Mutations in a nanobody designed against a Klebsiella pneumoniae PTS enzyme IIA component

Target, the phosphoenolpyruvate-dependent PTS family enzyme IIA component: MIDNITLDNLHIGCKASNKAEVIAMIGAEFKAKGYVNQECVHFLLEREHQVSTFLGNGITLPHLPKSATDIILKTGIEIYQFPDGVIWDRSNVMFIAIGVIAKEKEHIDVLKEIASILAMS

Starting nanobody, numbered sequentially along the chain: QVQLVESGGGLVQAGGSLRLSCAASGITDNDYLGGWYRQAPGKERELVAGIDDSGSSTYYADSVKGRFTISRDNAKNTVYLQMNSLKPEDTAVYYCAADGPLLLVPEYWGQGTQVTVSS

Predicted complex (target, then binder):
Amino acid sequence: MIDNITLDNLHIGCKASNKAEVIAMIGAEFKAKGYVNQECVHFLLEREHQVSTFLGNGITLPHLPKSATDIILKTGIEIYQFPDGVIWDRSNVMFIAIGVIAKEKEHIDVLKEIASILAMS
Amino acid sequence: QVQLVESGGGLVQAGGSLRLSCAASGITDNDYLGGWYRQAPGKERELVAGIDDSGSSTYYADSVKGRFTISRDNAKNTVYLQMNSLKPEDTAVYYCAADGPLLLVPEYWGQGTQVTVSS
Repeated sequence: MIDNITLDNLHIGCKASNKAEVIAMIGAEFKAKGYVNQECVHFLLEREHQVSTFLGNGITLPHLPKSATDIILKTGIEIYQFPDGVIWDRSNVMFIAIGVIAKEKEHIDVLKEIASILAMS
Repeated sequence: QVQLVESGGGLVQAGGSLRLSCAASGITDNDYLGGWYRQAPGKERELVAGIDDSGSSTYYADSVKGRFTISRDNAKNTVYLQMNSLKPEDTAVYYCAADGPLLLVPEYWGQGTQVTVSS
């Protein structure tokens, strides 16, 4: 059950030209909302370049690599809906990005929340 | 380079038990080892159980709750899956996986170990 989803965590009607723009907007939001103590876009890009976070069905899960967990101040999920789609990988188009920040001891709890979200779709 | 080796699979009668092990080598501070997945013939790979680095938080798929237990031994870089009260529908290849804090998008996979439960 997602207990903390509010209008502030759900971003409808987003637009972006490419994957890098999406990740930049998510990283800026993480900093602006106090999830992290420093800029994190490059960490999000590093994780995405290791193995794509595309799950299928137009959904991605941008998140920080383990090496960046020191910068995390609080756990949260930010959901972004892109009605026009954004090319994520060669043949994959993203329509929903779920930006995830989880402190080390809380990532199983976040996994449960995300699994619940995916089951509703 | 990360290498994951599953072991402990085999043929067992329904109601029986098996204990799977996932031994990891090449694991760095940047890698989590904490997920067990399975893939039955003709089906998609599914997450069965997950465990955090400390071992204090766990996740189980509804189909295995109360029957399977995930645990870890950090000194050996090993994750275990204790499977009790096995059913024929548990028949699958079982894989361990490593990734960052999210087990839904694993970066590394083992070769898998076959579990076959006869009726």

All structures and outcomes described here are computed predictions, and no binding was measured.

The first mutant carries D52→L in CDR2. The starting binder has no reliable pose, so no contacts can be assigned to D52. In this variant, the predicted interaction with the target is weakened. The pose remains uncertain, leaving no structural explanation, and the starting design stays the running best.

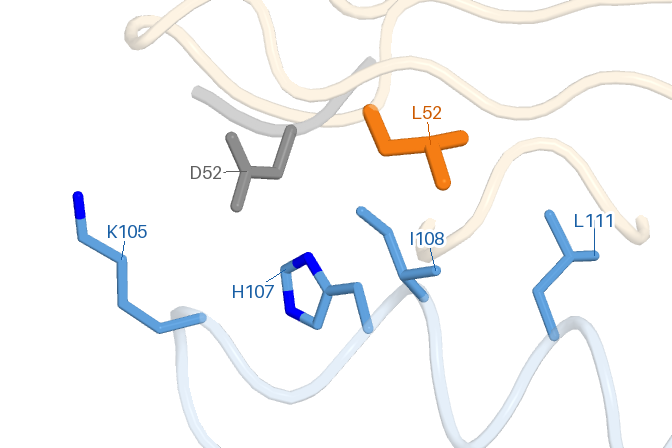
D52→L near target K105, H107, I108 and L111, with the old side chain gray, the new one orange and target residues blue. Throughout, dashed lines are the polar contacts of just the one model drawn; the text goes by what most predictions agree on, which may be fewer bonds.

G100→A/L102→D changes two CDR3 residues whose contacts are likewise unknown. This variant's modelled grip is tighter than before, and it becomes the running best. A pose emerges in which A100 rests against target K66, while D102 packs against and hydrogen-bonds to target H63. Alanine may stiffen the loop and aspartate may orient it, but their contributions cannot be separated.

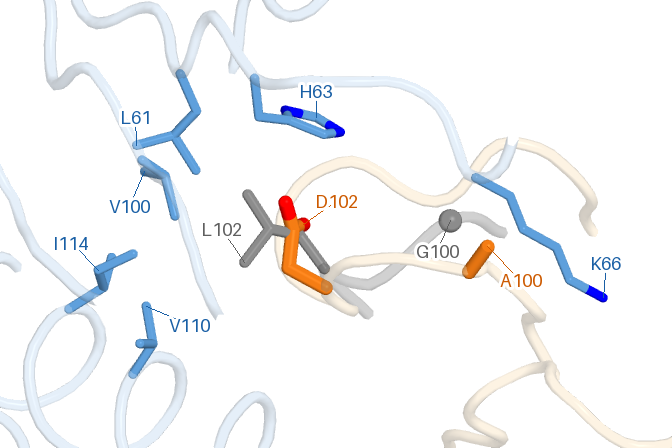
G100→A/L102→D with target L61, H63, K66, V100, V110 and I114.

D52→R returns to the CDR2 aspartate, which now grazes target I108. In this model, the mutation appears to leave the binder much worse at binding. The pose becomes unreliable. Arginine may be repelled by nearby target K105, although the earlier leucine also fared worse, so added bulk or loss of the acid could be the common cause.

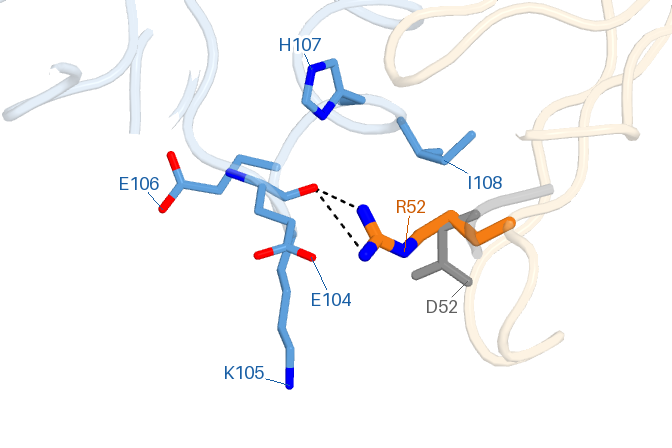
D52→R with target E104, K105, E106, H107 and I108.

P101→V replaces a CDR3 proline lying against target H63. Carrying it, the nanobody is predicted to be a stronger binder than the running best, and the mutation is kept. V101 contacts both H63 and H107 of the target, and the hydrogen bond to H63 passes from binder D102 to D99. The branched side chain plausibly fills the space between the histidines better than proline does.

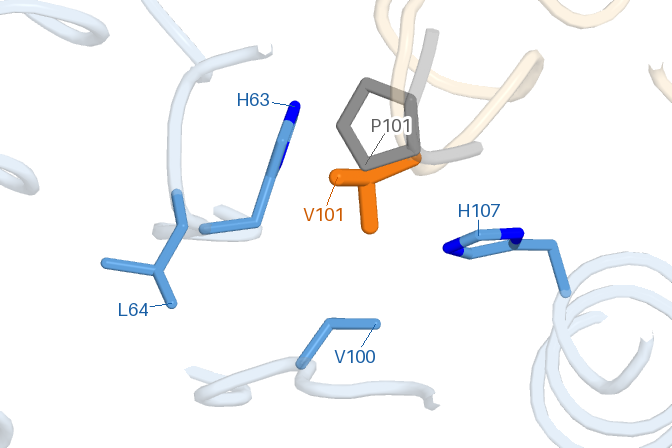
P101→V with target H63, L64, V100 and H107.

D102→S/L103→Q alters adjacent CDR3 residues. D102 lightly touches target L61, H63, V100, L111 and I114, and L103 packs against target L111. Once these mutations are made, the binder is expected to grip far more loosely than the running best. S102 contacts H63 and Q103 still meets L111, but binder T58 loses its backbone hydrogen bond to target K112. A polar amide is probably a poor partner for leucine, though the serine may share responsibility.

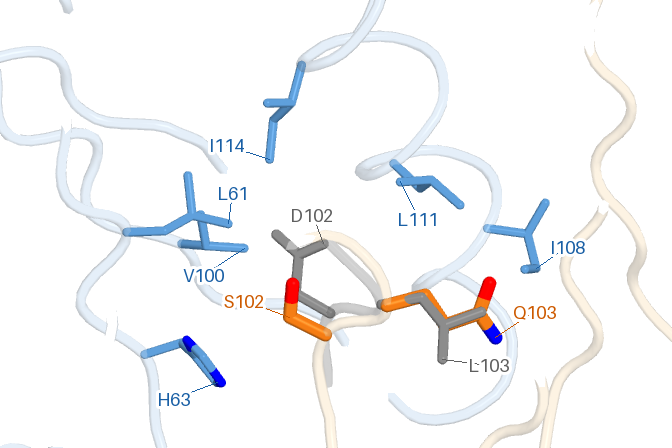
D102→S/L103→Q with target L61, H63, V100, I108, L111 and I114.

Y59→F removes the hydroxyl from a CDR2 tyrosine that lies against target L111 and K112. The predicted interaction is essentially preserved, and the running best retains tyrosine. F59 meets the same residues, suggesting that the aromatic ring supplies the contact and the hydroxyl adds little.

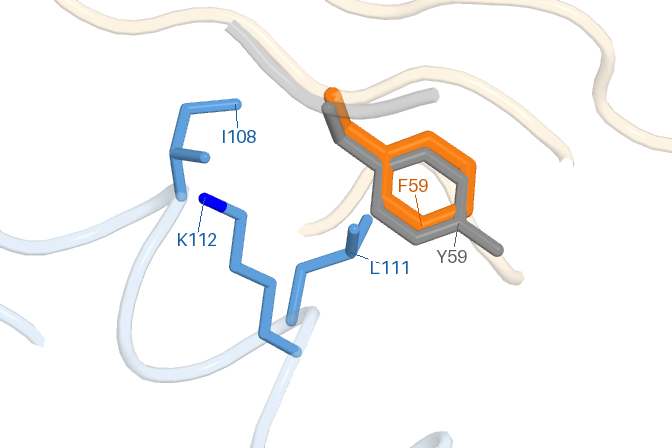
Y59→F with target I108, L111 and K112.

Y32→D replaces a CDR1 ring that packs against target K66. The variant's computed grip is looser than before. D32 only brushes the lysine, and binder D99 loses its hydrogen bond to target H63. Although the charges are complementary, the short aspartate forms no salt bridge and probably cannot replace the surface that tyrosine offers the lysine's aliphatic chain.

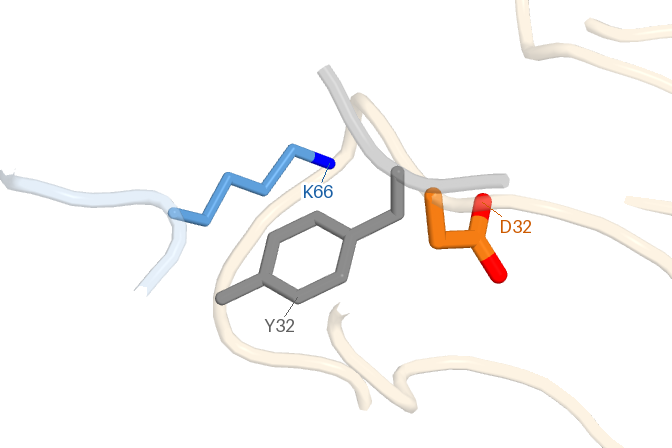
Y32→D with target K66.

D102→T/L103→Q/P106→D lies entirely in CDR3. D102 has light contacts around target H63, L103 sits on target L111, and P106 skims target R47 and V51. In the model, the combination leaves the binder much worse at binding, and no dependable pose remains. Both mutants containing Q103 have fared badly, but both also remove D102, so neither position is singled out.

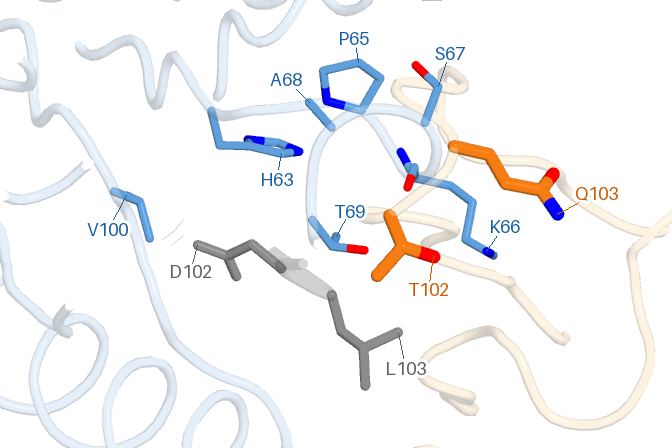
D102→T/L103→Q from the triple mutant, overlaid on the earlier pose, with target H63, P65, K66, S67, A68, T69 and V100.

D31→I/D99→E/L104→A spans CDR1 and CDR3. D31 forms a salt bridge with target K66, D99 pairs with target R47 and hydrogen-bonds to H63, and L104 packs against target L61 and I114. This mutant is predicted to be a far weaker binder than the running best and cannot be placed with confidence. Shortening L104 could leave a hydrophobic gap, but the simultaneous changes to the acids prevent a firm attribution.

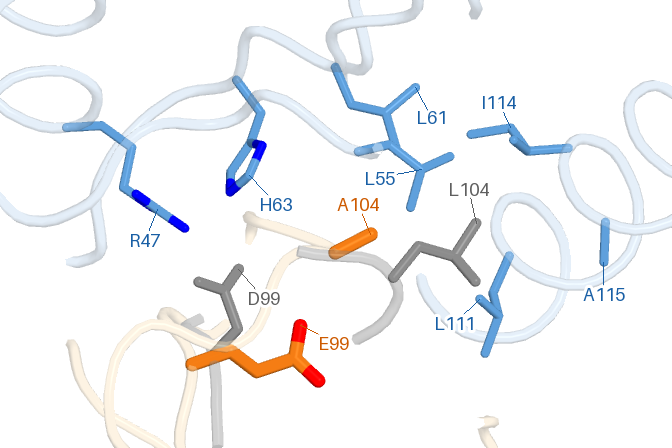
D99→E/L104→A from the triple mutant, overlaid on the earlier pose, with target R47, L55, L61, H63, L111, I114 and A115.

V101→G removes the CDR3 side chain that contacts target H63 and H107. With this mutation, the binder is expected to hold the target more loosely than the running best does. G101 makes only glancing contact with target H63, L64 and K66. Lost packing and a more flexible loop are both plausible causes, consistent with the earlier benefit of valine.

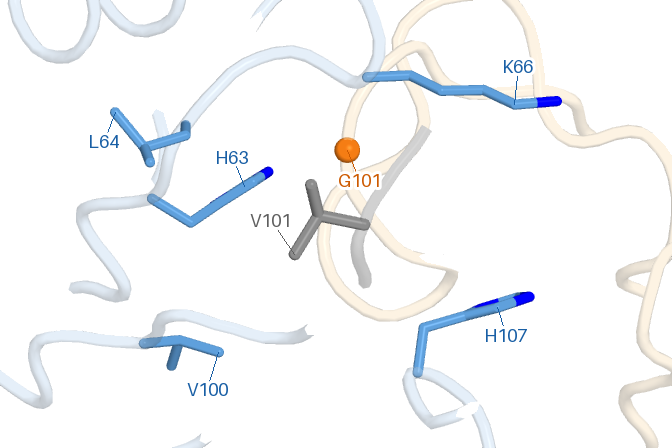
V101→G with target H63, L64, K66, V100 and H107.

D31→S replaces the CDR1 aspartate that packs against target K66 and forms a salt bridge with it. The predicted interaction is strengthened, and this mutant becomes the running best. S31 scarcely reaches K66, and binder D99 loses its hydrogen bond to target H63. However, binder Y59 gains contact with target A115, and binder E107 with target V51. A small shift in pose may therefore outweigh the lost salt bridge, since exposed ion pairs often contribute little.

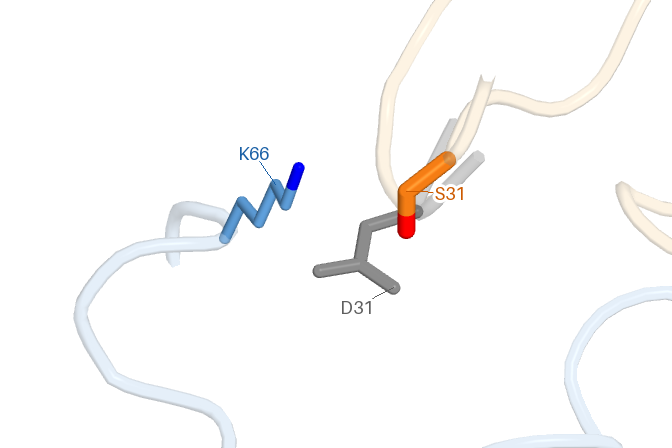
D31→S with target K66.

N30→D/G34→A/S54→D changes two CDR1 residues and one in CDR2, none in steady contact with the target. The modelled grip is tighter than before, and all three mutations are carried forward. D30 and A34 remain without steady contacts, but D54 and its neighbor D53 now form salt bridges with target K105. Binder D29 and S31 engage target K66, the former by packing and the latter through a backbone hydrogen bond. Binder D99 loses its salt bridge to target R47, and V101 its packing on target H63. Better engagement of the lysines is a likely explanation, although this mutant alone cannot apportion the gain.

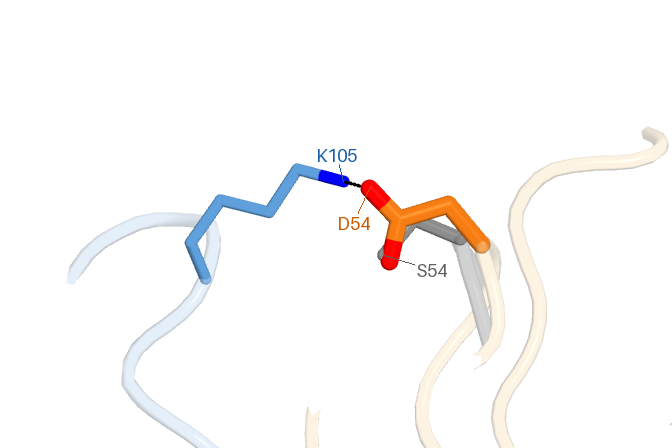
S54→D from the triple mutant, with target K105.

S31→P/A100→G/V105→E affects CDR1 and CDR3. S31 hydrogen-bonds to target K66, and A100 packs against the same lysine. V105 rests on target T53 and L55 and makes a backbone hydrogen bond to target R47. In this model, the mutations leave the binder much worse at binding, with no trustworthy pose. Any of them could be responsible: proline removes hydrogen-bond donors, glycine removes a packing methyl group, and glutamate brings charge to a largely nonpolar contact.

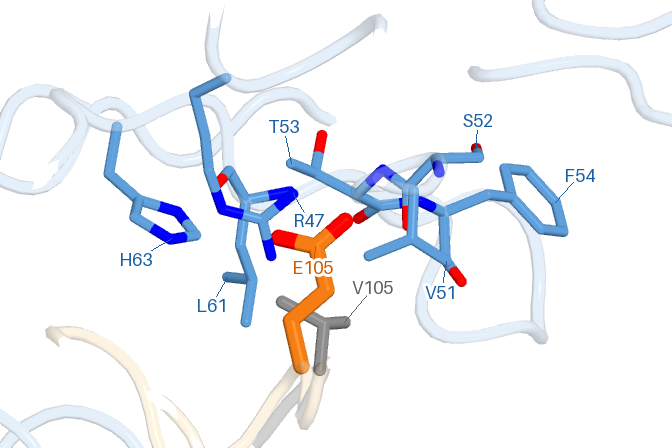
V105→E from the triple mutant, overlaid on the earlier pose, with target R47, V51, S52, T53, F54, L61 and H63.

D54→G removes a CDR2 acid paired with target K105. Carrying it, the nanobody is predicted to be a weaker binder than the running best. G54 has no steady contact, and binder D53 now lies close to the like-charged target E104. Binder V101 trades target K66 for H63, and binder D99 regains target R47, apparently without compensating. This single mutation supports a contribution from D54 to the earlier gain, probably through its salt bridge.

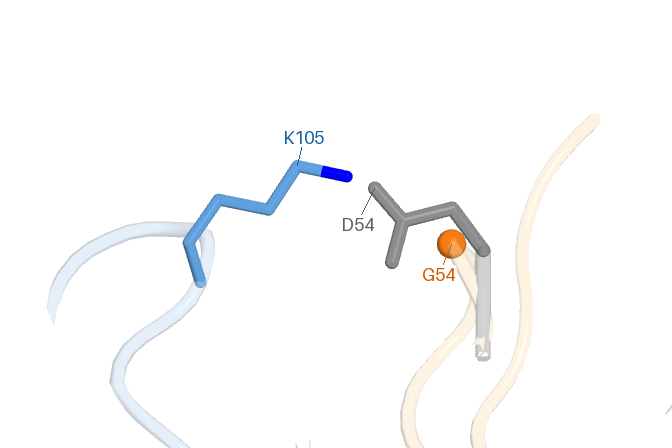
D54→G with target K105.

V101→S puts a small polar residue in place of the CDR3 valine, which now packs against target K66 and H107 and has a backbone hydrogen bond to H107. The binder is then expected to grip far more loosely than the running best. S101 still contacts H107 and hydrogen-bonds to the backbone of target L64. Binder D99 regains target R47, but S31 loses its backbone bond to target K66, Y59 leaves target A115, and D53 approaches target E104. Taken with the glycine and proline results, this suggests that the position favors branched nonpolar bulk, which a new hydrogen bond does not replace.

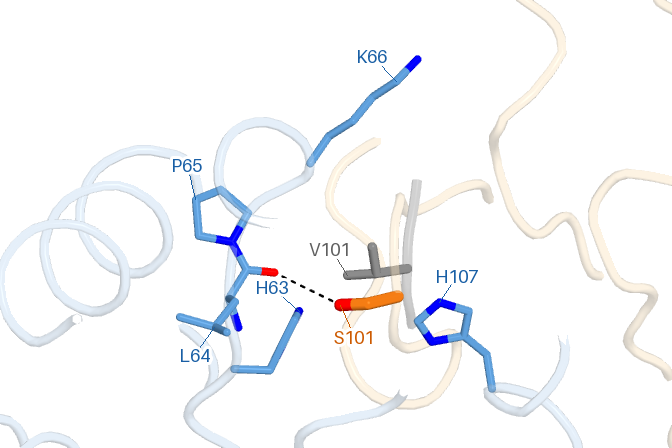
V101→S with target H63, L64, P65, K66 and H107.

I51→S changes a CDR2 residue in marginal contact with target I108. The predicted interaction is largely preserved, and the running best keeps isoleucine. S51 touches I108 just as lightly, so this side chain seems to contribute little to the interface.

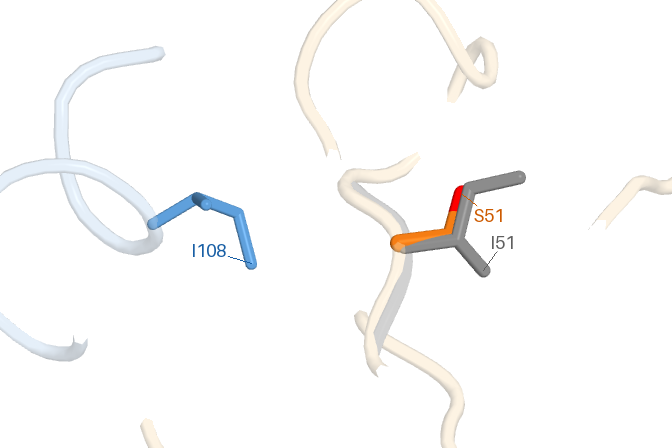
I51→S with target I108.

L33→Y/L103→R/L104→M replaces three leucines. L33 in CDR1 packs against target H107, while in CDR3 L103 contacts target L111 and L104 contacts target L61, L111 and I114. The computed grip is far looser than before, and the pose is no longer well defined. Arginine on a hydrophobic patch is a plausible cause, but tyrosine could crowd H107 and methionine could fit less well than leucine.

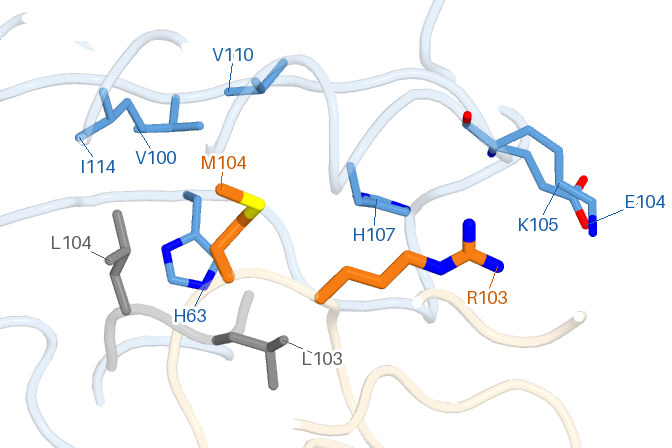
L103→R/L104→M from the triple mutant, overlaid on the earlier pose, with target H63, V100, E104, K105, H107, V110 and I114.

D29→E/P106→G lengthens a CDR1 acid that packs and forms a salt bridge with target K66, and replaces a CDR3 proline with no steady contact. In the model, the pair leaves the binder much worse at binding. E29 only grazes K66, G106 has no steady contact, and binder V105 loses its backbone hydrogen bond to target R47. The longer acid may miss the lysine, and glycine may loosen the backbone beside V105, but neither effect is isolated.

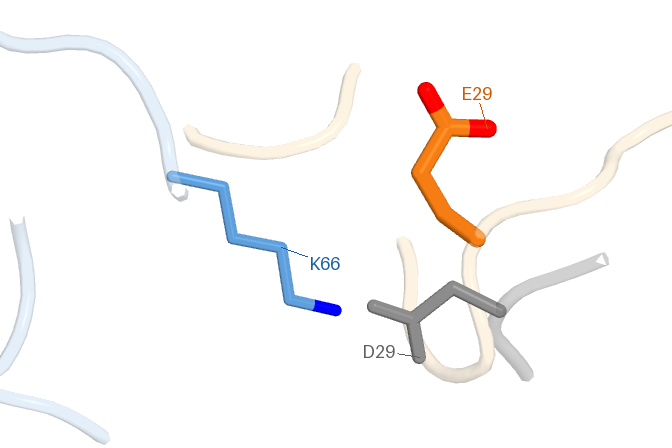
D29→E/P106→G with target K66.

D53→N neutralizes a CDR2 aspartate that forms a salt bridge with target K105. The resulting nanobody is predicted to be a far weaker binder than the running best. N53 merely brushes target E104. Binder D29 and V101 lose their packing on target K66, and Y59 leaves target A115, while D99 and V101 regain target R47 and H63, respectively. Because asparagine is nearly the same size as aspartate, the negative charge is probably what helps hold the pose.

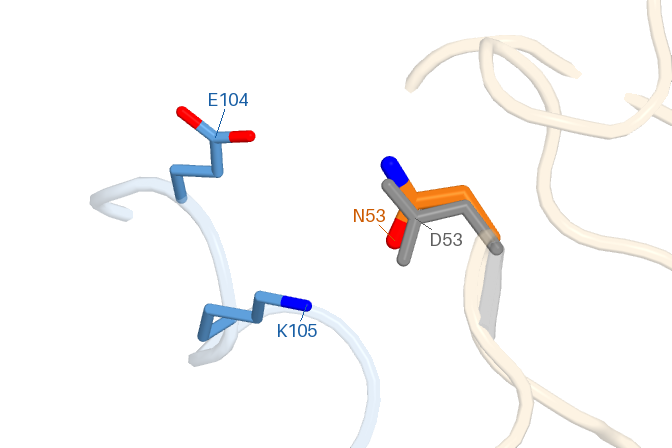
D53→N with target E104 and K105.

The best design overall carries N30→D/D31→S/G34→A/S54→D/G100→A/P101→V/L102→D. It has a confidently modelled interface and is predicted to bind far better than the starting nanobody.

Final sequence: QVQLVESGGGLVQAGGSLRLSCAASGITDDSYLAGWYRQAPGKERELVAGIDDDGSSTYYADSVKGRFTISRDNAKNTVYLQMNSLKPEDTAVYYCAADAVDLLVPEYWGQGTQVTVSS

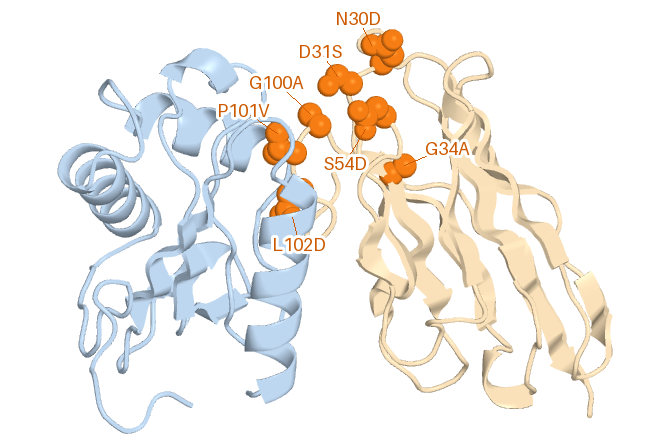
The final complex, with the target pale blue, the binder pale orange and side chains that differ from the start shown as orange spheres.

Against this target, the predictions favor a nonpolar center flanked by well-placed acids. Binder L103 and L104 cover the patch formed by target L61, L111 and I114, supported by framework L47 and an aromatic ring at position 59, where tyrosine and phenylalanine serve about equally. Binder V105 covers target T53 and L55, and the backbone hydrogen bonds from binder V105 to target R47 and from binder T58 to target K112 appear worth preserving. Valine is the preferred residue of those tried at binder position 101, against target K66 and H107, with binder D102 beside target H63. Target K105 is best met by aspartates at binder positions 53 and 54. Target K66 is engaged by binder D29, S31 and A100, with serine preferred to aspartate at 31 and tyrosine to aspartate at 32.

The predictions disfavor glycine or serine at binder position 101, leucine or arginine at 52, and removal of either acid facing target K105. They also argue against polar or charged replacements at binder positions 103 and 105, shortening L104 and replacing P106, although these changes were tested only in combination with others.